Nanobody recognition of a rhodanese-related sulfurtransferase

An asparagine, whose amide can both donate and accept hydrogen bonds, sits in a loop beside the amino-terminal helix of the target, a rhodanese-related sulfurtransferase from [Clostridium] aminophilum. The binder was a nanobody, numbered here sequentially along its chain. All structures and outcomes were computed, so they are predictions of binding and not measurements.

Target sequence: MNKEIFDQYLKLIKSGNPALLLDVRSSEEYGEYHLNGSVNIPLNQLKMKMPRDYPDMRLPIFVYCQSGYRAKEGAAILKEQGYWNVNSLGGLA

Starting nanobody: QVQLVESGGGLVQVGGSLRLSCVVSGSISDILEMGWYRQAPGKRREMVADIFFNDTTDYAGSVKGRFTISRDNAKKTSYLQMNNVKPEDTGVYYCRLIGGKRYWGQGTQVTVSS

Here is the predicted structure of the unmutated complex.
């Protein structure tokens, strides 16, 4: 987990600014445990659900998964969709 | 192995105070988040208080202004200060830690009596 980037997310939330902590793991993985305040949208659902649920492309997004691979792929998908402030946190492990 | 050991539970009168401790033993990766959860009989485990590695905190609405979470990095310890306790605070209190994976303690009983 990149703590410098995660600290940026936590500071945004503490100051009342909008930001999304995005868990791109499976729903089963999220249901077992997750970081407090995170939203789960599995990697294979990002293209469909993100524009629907988070249409503001300026929203800062902070992406994590278990090991980091899905977070990196998820961040690339979101950047291609037009989200311009996308940050990969890496993994919980 | 990593273990979380809670202590400080017991019987406390309504309006009283209690301090819970959670000591982390063993070798652990970078700690991201420590928290306190509670479970009353027949109910699901619920978040009470949470603290991130940068000391950012979050609280359940039912305990805001009464409970305070803190940590001591040098001692690998999390604390929950419970003030002005109410009967609905009765339950088993569990320490949770996220650092590489998720860990739970075995729990400590808090009983609020009138």
């Amino acid at each position: 987990m990149n703590k410098e980037i995660f600290d940026q997310y936590l500071k945004l939330i503490k100051s009342g600014n909008p930001a999304l902590l995005l868990d791109v793991r499976s729903s089963e993985e999220y249901g077992e445990y997750h970081l407090n305040g995170s939203v789960n949208i599995p990697l294979n659902q990002l293209k469909m659900k993100m524009p629907r649920d988070y249409p503001d492309m300026r929203l800062p997004i902070f992406v994590y998964c278990q090991s980091g691979y899905r977070a990196k792929e998820g961040a690339a998908i979101l950047k291609e969709q037009g989200y311009w402030n996308v940050n990969s946190l890496g993994g919980l492990a | 192995q990593v273990q979380l050991v809670e202590s400080g539970g017991g019987l406390v009168q309504v309006g009283g105070s209690l301090r819970l401790s959670c000591v982390v033993s063993g070798s652990i990766s970078d700690i991201l988040e420590m928290g306190w959860y509670r479970q009353a009989p027949g109910k699901r485990r619920e978040m009470v208080a949470d603290i991130f590695f940068n000391d950012t905190t979050d609280y359940a609405g039912s305990v805001k202004g009464r409970f305070t979470i803190s940590r001591d990095n040098a001692k690998k310890t999390s604390y929950l200060q419970m003030n002005n306790v109410k009967p609905e605070d009765t339950g088993v209190y569990y320490c949770r830690l996220i650092g590489g994976k998720r860990y739970w303690g075995q729990g400590t009983q808090v009983t609020v009596s009138s």

That asparagine, Asn36, was initially met by the binder's Glu33, Asp50 and Asp58. Binder Phe52 and Phe53 lay against the helix, while the CDR3 loop reached target Tyr33 and Leu35. Each round made replacements in the best design so far and was compared with it.

The first round, Ile31→Val + Phe52→Trp, left the ranking about level and was not kept. In CDR1, valine preserved the hydrogen bond to target Lys3, which came from the backbone. In CDR2, tryptophan still covered target Phe6 and Leu10 but traded Asn36 for Leu35, suggesting room for a larger ring without a clear benefit.

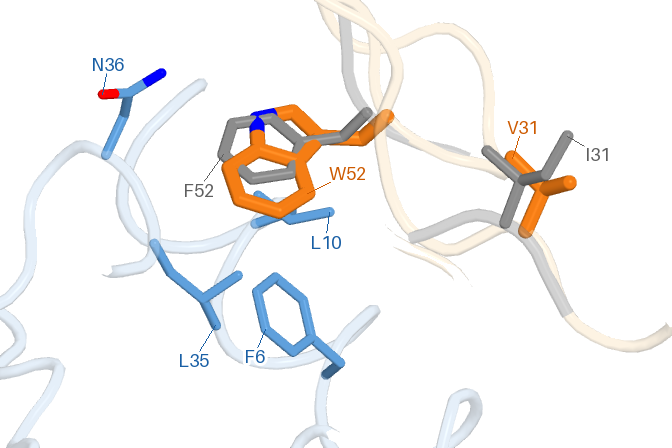
Phe52→Trp + Ile31→Val near target Phe6, Leu10, Leu35 and Asn36, with old side chains gray, new ones orange and target residues blue. Dashes in these pictures mark polar contacts in a single prediction; a bond that most other predictions lack is treated as absent in the text.

Phe53→Trp + Lys101→Ser ranked far lower, and no reliable pose emerged. Phe53 in CDR2 had nestled among target Lys3, Phe6, Asp7 and Leu10, whereas Lys101 in CDR3 only grazed target Tyr33. Crowding by the larger ring was a plausible but untested cause.

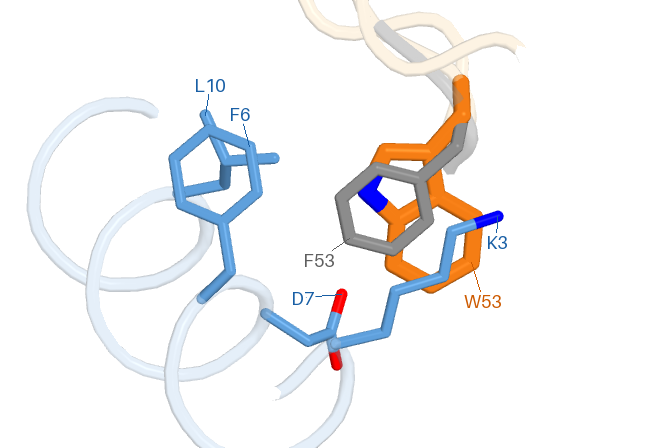
Phe53→Trp beside target Lys3, Phe6, Asp7 and Leu10.

With Glu33→Gln + Phe52→Tyr, the modelled interface deteriorated sharply and could not be placed with confidence. Glu33 in CDR1 had hydrogen-bonded to the backbone of target Asn36. The pair removed its charge and added a hydroxyl near target Phe6 and Leu10, but these effects could not be separated.

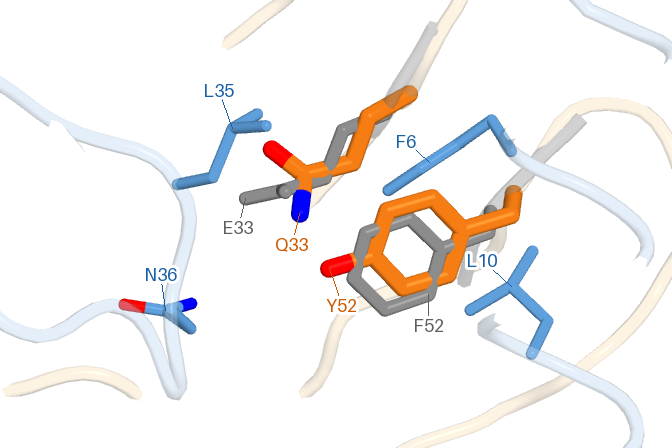
Phe52→Tyr + Glu33→Gln near target Phe6, Leu10, Leu35 and Asn36.

Thr56→Ile + Thr57→Asp ranked higher and was carried forward. These CDR2 threonines had made little contact. Isoleucine now packed against target Leu10, Lys11 and Lys14, and aspartate formed a salt bridge with Lys14. A lysine offers both a hydrocarbon stem and a charged tip, which probably suited this pairing.

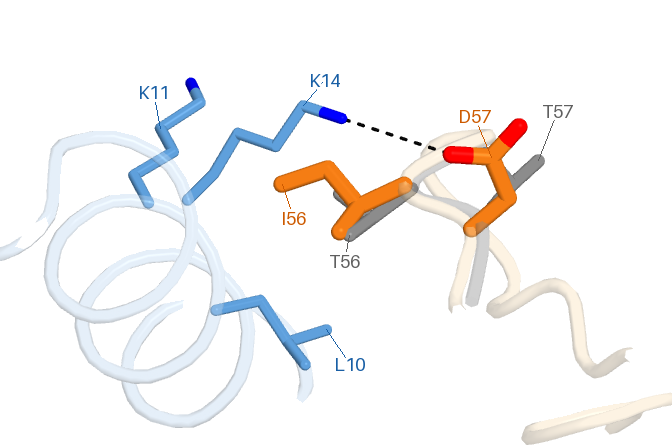
Thr56→Ile + Thr57→Asp with target Leu10, Lys11 and Lys14.

Glu33→Tyr + Ile56→Tyr ranked far lower, leaving the binding mode uncertain. Rings replaced both the glutamate that met target Leu35 and Asn36 and the isoleucine newly settled on the helix. Either could have been responsible.

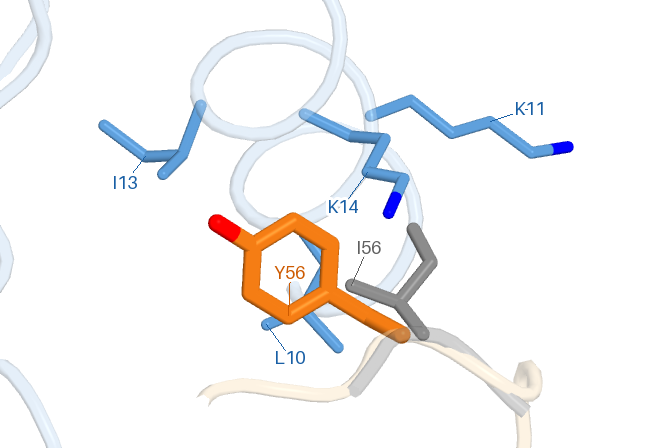
Ile56→Tyr laid onto the earlier design's pose, near target Leu10, Lys11, Ile13 and Lys14.

After Ile56→Trp + Arg102→Tyr, the modelled interface deteriorated greatly, with no dependable pose. Arg102 in CDR3 had hydrogen-bonded to the backbone of target Glu32 and rested on target Tyr33. Its loss may have mattered, as may the bulk of tryptophan against the helix.

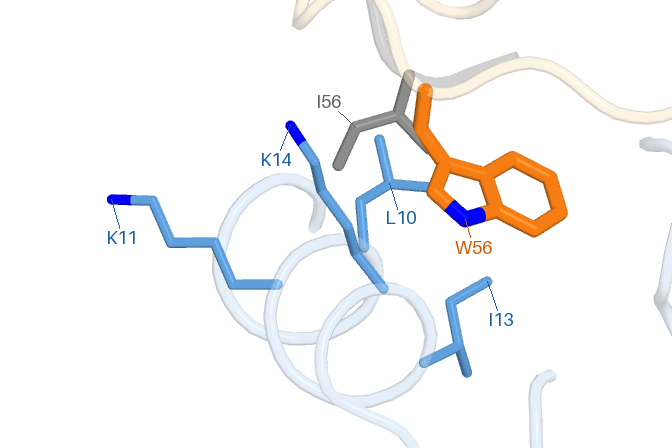
Ile56→Trp beside target Leu10, Lys11, Ile13 and Lys14.

Phe52→Ile + Ile56→Phe ranked much lower, and the model found no convincing arrangement. Both side chains had packed on target Leu10, and both remained hydrophobic after the swap. Shape therefore seemed to matter as well as hydrophobicity.

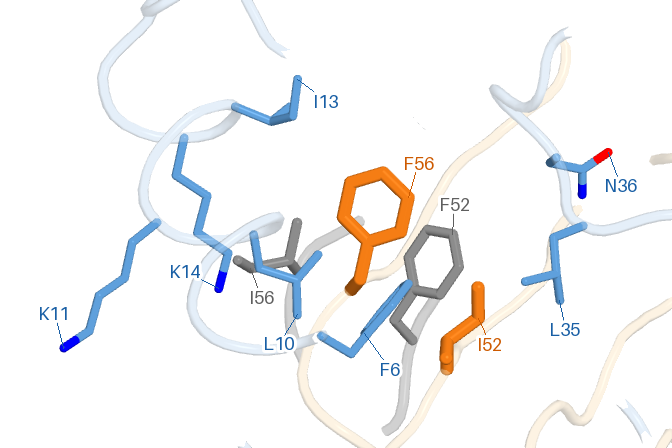
Ile56→Phe + Phe52→Ile near target Phe6, Leu10, Lys11 and Lys14.

Glu33→Ser + Asp57→Trp brought a steep deterioration of the modelled interface, whose geometry became uncertain. Serine may have been too short to reach target Asn36, and tryptophan could not reproduce the salt bridge with target Lys14.

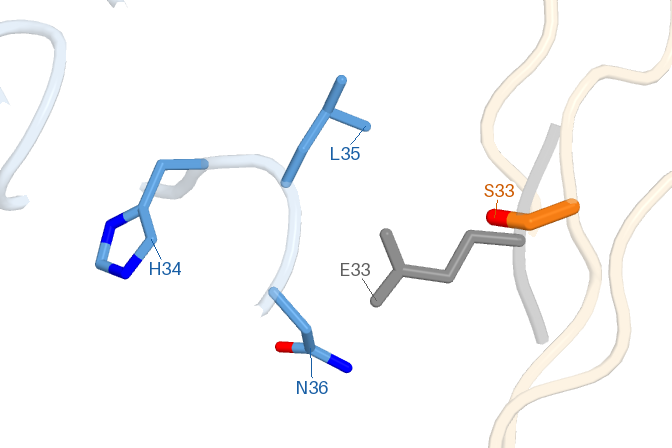
Glu33→Ser near target His34, Leu35 and Asn36.

With Asp58→Phe + Arg102→Gln, the modelled interface improved, and both replacements were kept. Position 58 in CDR2 gave up its hydrogen bond to target Asn36 and packed on target Ile13, a natural partner for a nonpolar ring. Gln102 stayed against target Tyr33 without arginine's bond to target Glu32. Meanwhile, binder Glu33, Asp50 and framework Tyr37 gained hydrogen bonds to Asn36, perhaps compensating for the departed aspartate.

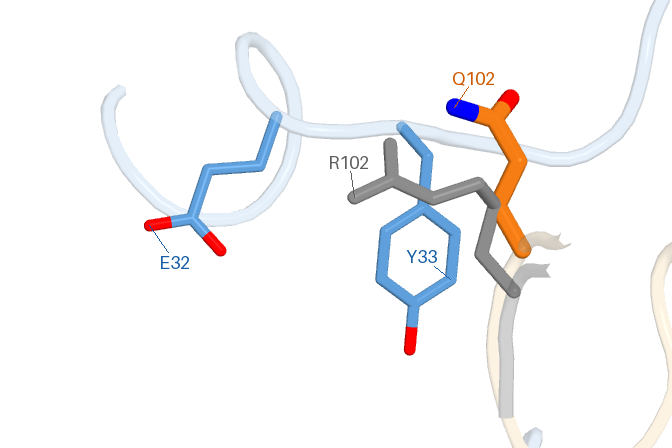
Arg102→Gln beside target Glu32 and Tyr33.

Glu33→Tyr + Phe52→Tyr ranked about the same, so the best design so far stood. The binder's new Tyr33 packed on target Leu35 and Asn36 and kept a hydrogen bond to the latter's backbone, while Tyr52 covered target Phe6 and Leu10 as before. Both tyrosines were thus tolerated here, although each had appeared in an earlier pair that ranked far lower.

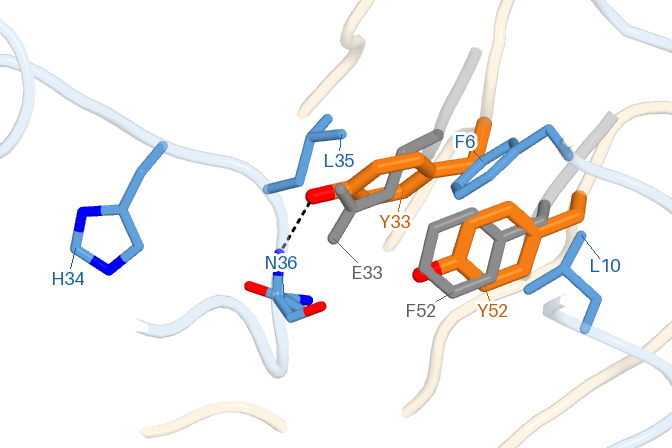
Glu33→Tyr + Phe52→Tyr near target Phe6, Leu10, Leu35 and Asn36.

Glu33→Tyr + Phe52→Tyr + Lys101→Gly ranked higher and became the best design so far. Only the glycine distinguished it from the preceding variant, so that replacement made the difference in this setting. Lys101 had packed on target Tyr33, which glycine scarcely reached. Binder Tyr33 and Arg96 hydrogen-bonded to target Asn36, and binder Ile98 shifted from target Tyr33 to Leu35. Glycine may have let CDR3 settle more comfortably, though the contacts did not establish this.

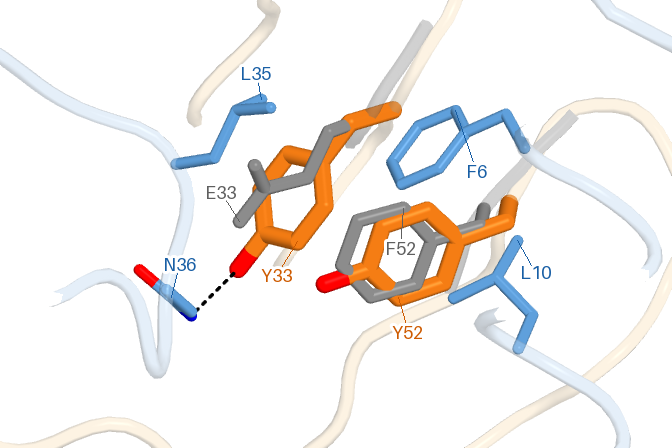
Phe52→Tyr + Glu33→Tyr near target Phe6, Leu10, Leu35 and Asn36.

Tyr33→Phe + Tyr52→Leu ranked far lower and yielded no trustworthy pose. Phenylalanine lacked the hydroxyl with which binder Tyr33 could bond to target Asn36, and leucine removed the ring over target Phe6 and Leu10. Either loss might have been costly.

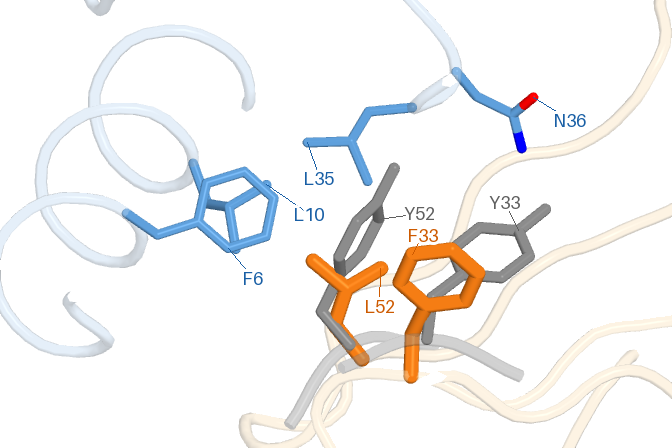
Tyr52→Leu + Tyr33→Phe near target Phe6, Leu10, Leu35 and Asn36.

The modelled interface deteriorated with Asp30→Lys + Gly100→Gln + Gly101→Tyr. Charge reversal in CDR1 removed a salt bridge with target Lys3, and Lys30 found no lasting partner. In CDR3, Gln100 gained a backbone hydrogen bond to target Tyr33 and packing on target Ala93, while Tyr101 made little contact. These additions apparently did not offset the losses, which included binder Ile98's contact with target Leu35.

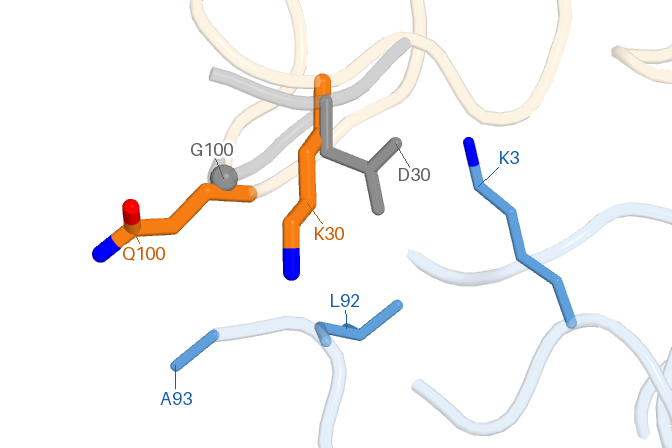
Gly100→Gln + Asp30→Lys near target Lys3, Leu92 and Ala93.

Leu32→Ile + Phe58→Leu ranked lower. Binder position 32 in CDR1 moved from target Met1 to Phe6, while Leu58 still touched target Ile13 and Lys14, as the larger phenylalanine had. Binder Tyr33 switched its hydrogen bond to the backbone of target Asn36, and binder Ile98 left target Leu35. These shifts did not clearly explain the decline.

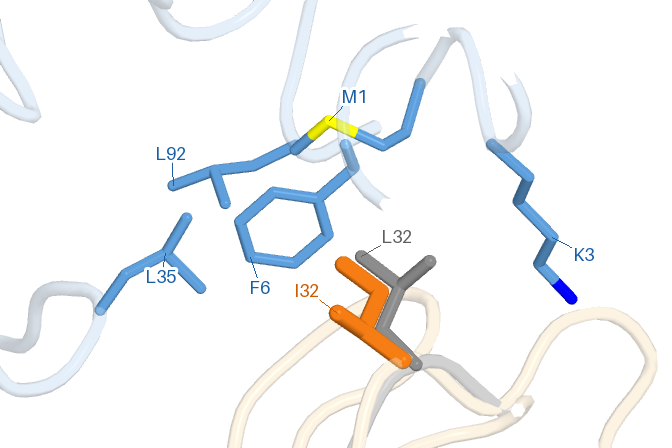
Leu32→Ile near target Met1, Lys3, Phe6 and Leu35.

Asp30→Asn + Ile31→Gln + Asn54→Leu ranked far lower. Asn30 exchanged the salt bridge with target Lys3 for hydrogen bonds to the backbone of target Leu92 and Ala93, and Gln31 made no stable contact. In CDR2, Leu54 lay against target Asp7, where asparagine had formed a hydrogen bond. A nonpolar group beside that carboxylate, together with the lost salt bridge, probably contributed.

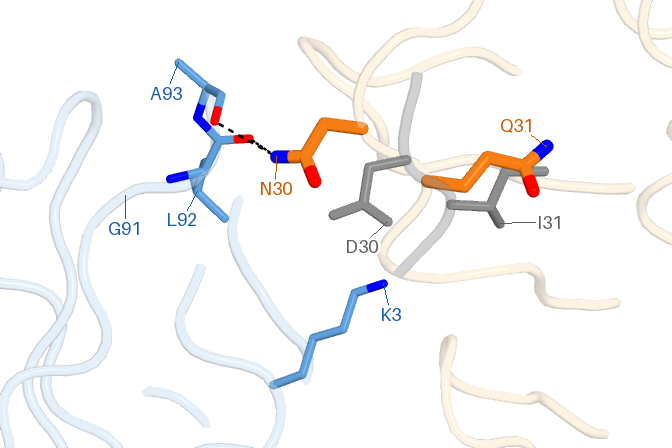
Asp30→Asn + Ile31→Gln near target Lys3, Leu92 and Ala93.

With Asp30→Pro + Phe53→Val + Ile98→Leu, the modelled interface deteriorated severely and no pose was credible. Proline removed the charge facing target Lys3, valine shrank the side chain lying on target Lys3, Phe6 and Asp7, and leucine reshaped the CDR3 contact with target Leu35. None could be blamed alone.

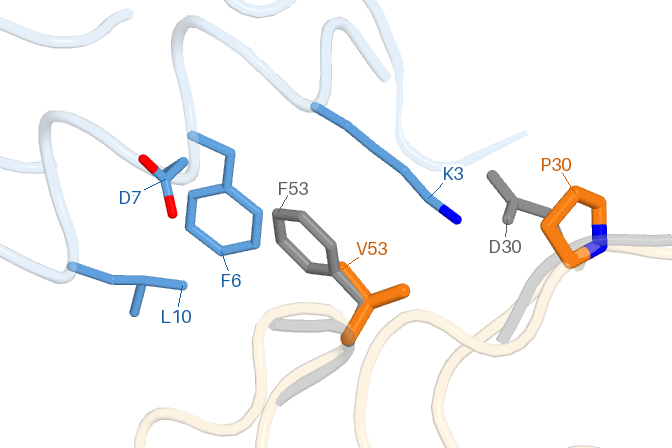
Phe53→Val + Asp30→Pro laid onto the earlier design's pose, near target Lys3, Phe6, Asp7 and Leu10.

The best design overall carried Glu33→Tyr + Phe52→Tyr + Thr56→Ile + Thr57→Asp + Asp58→Phe + Lys101→Gly + Arg102→Gln. It ranked far higher than the start, with a confidently predicted interface.

Final nanobody: QVQLVESGGGLVQVGGSLRLSCVVSGSISDILYMGWYRQAPGKRREMVADIYFNDIDFYAGSVKGRFTISRDNAKKTSYLQMNNVKPEDTGVYYCRLIGGGQYWGQGTQVTVSS

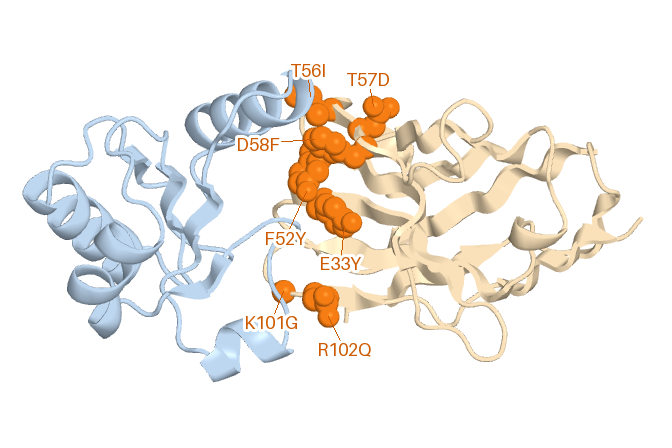
The whole final complex, with the target pale blue, the binder pale orange and side chains differing from the start as orange spheres.

The predictions favored a binder that covered the helix's hydrophobic face and paired the charges around it. That meant an aromatic ring at binder position 52 over target Phe6 and Leu10, with Phe53 beside it, Ile56 on target Leu10 and the neighboring lysines, and Phe58 on target Ile13. Binder Asp30 and Asp57 complemented target Lys3 and Lys14, and binder Asn54 bonded to target Asp7. In the loop, target Asn36 drew hydrogen bonds from binder Tyr33, Tyr37, Asp50 and Arg96. Binder Ile98 covered target Leu35 and Gln102 rested on target Tyr33, with glycine preferred to lysine at binder position 101.

The predictions disfavored designs with a ring at binder position 56, an aliphatic residue at 52, tryptophan or valine at 53, leucine at 54, or no acid at 30 or 57. Each of these came with other replacements, so they remained cautions about combinations and not proven effects of single residues.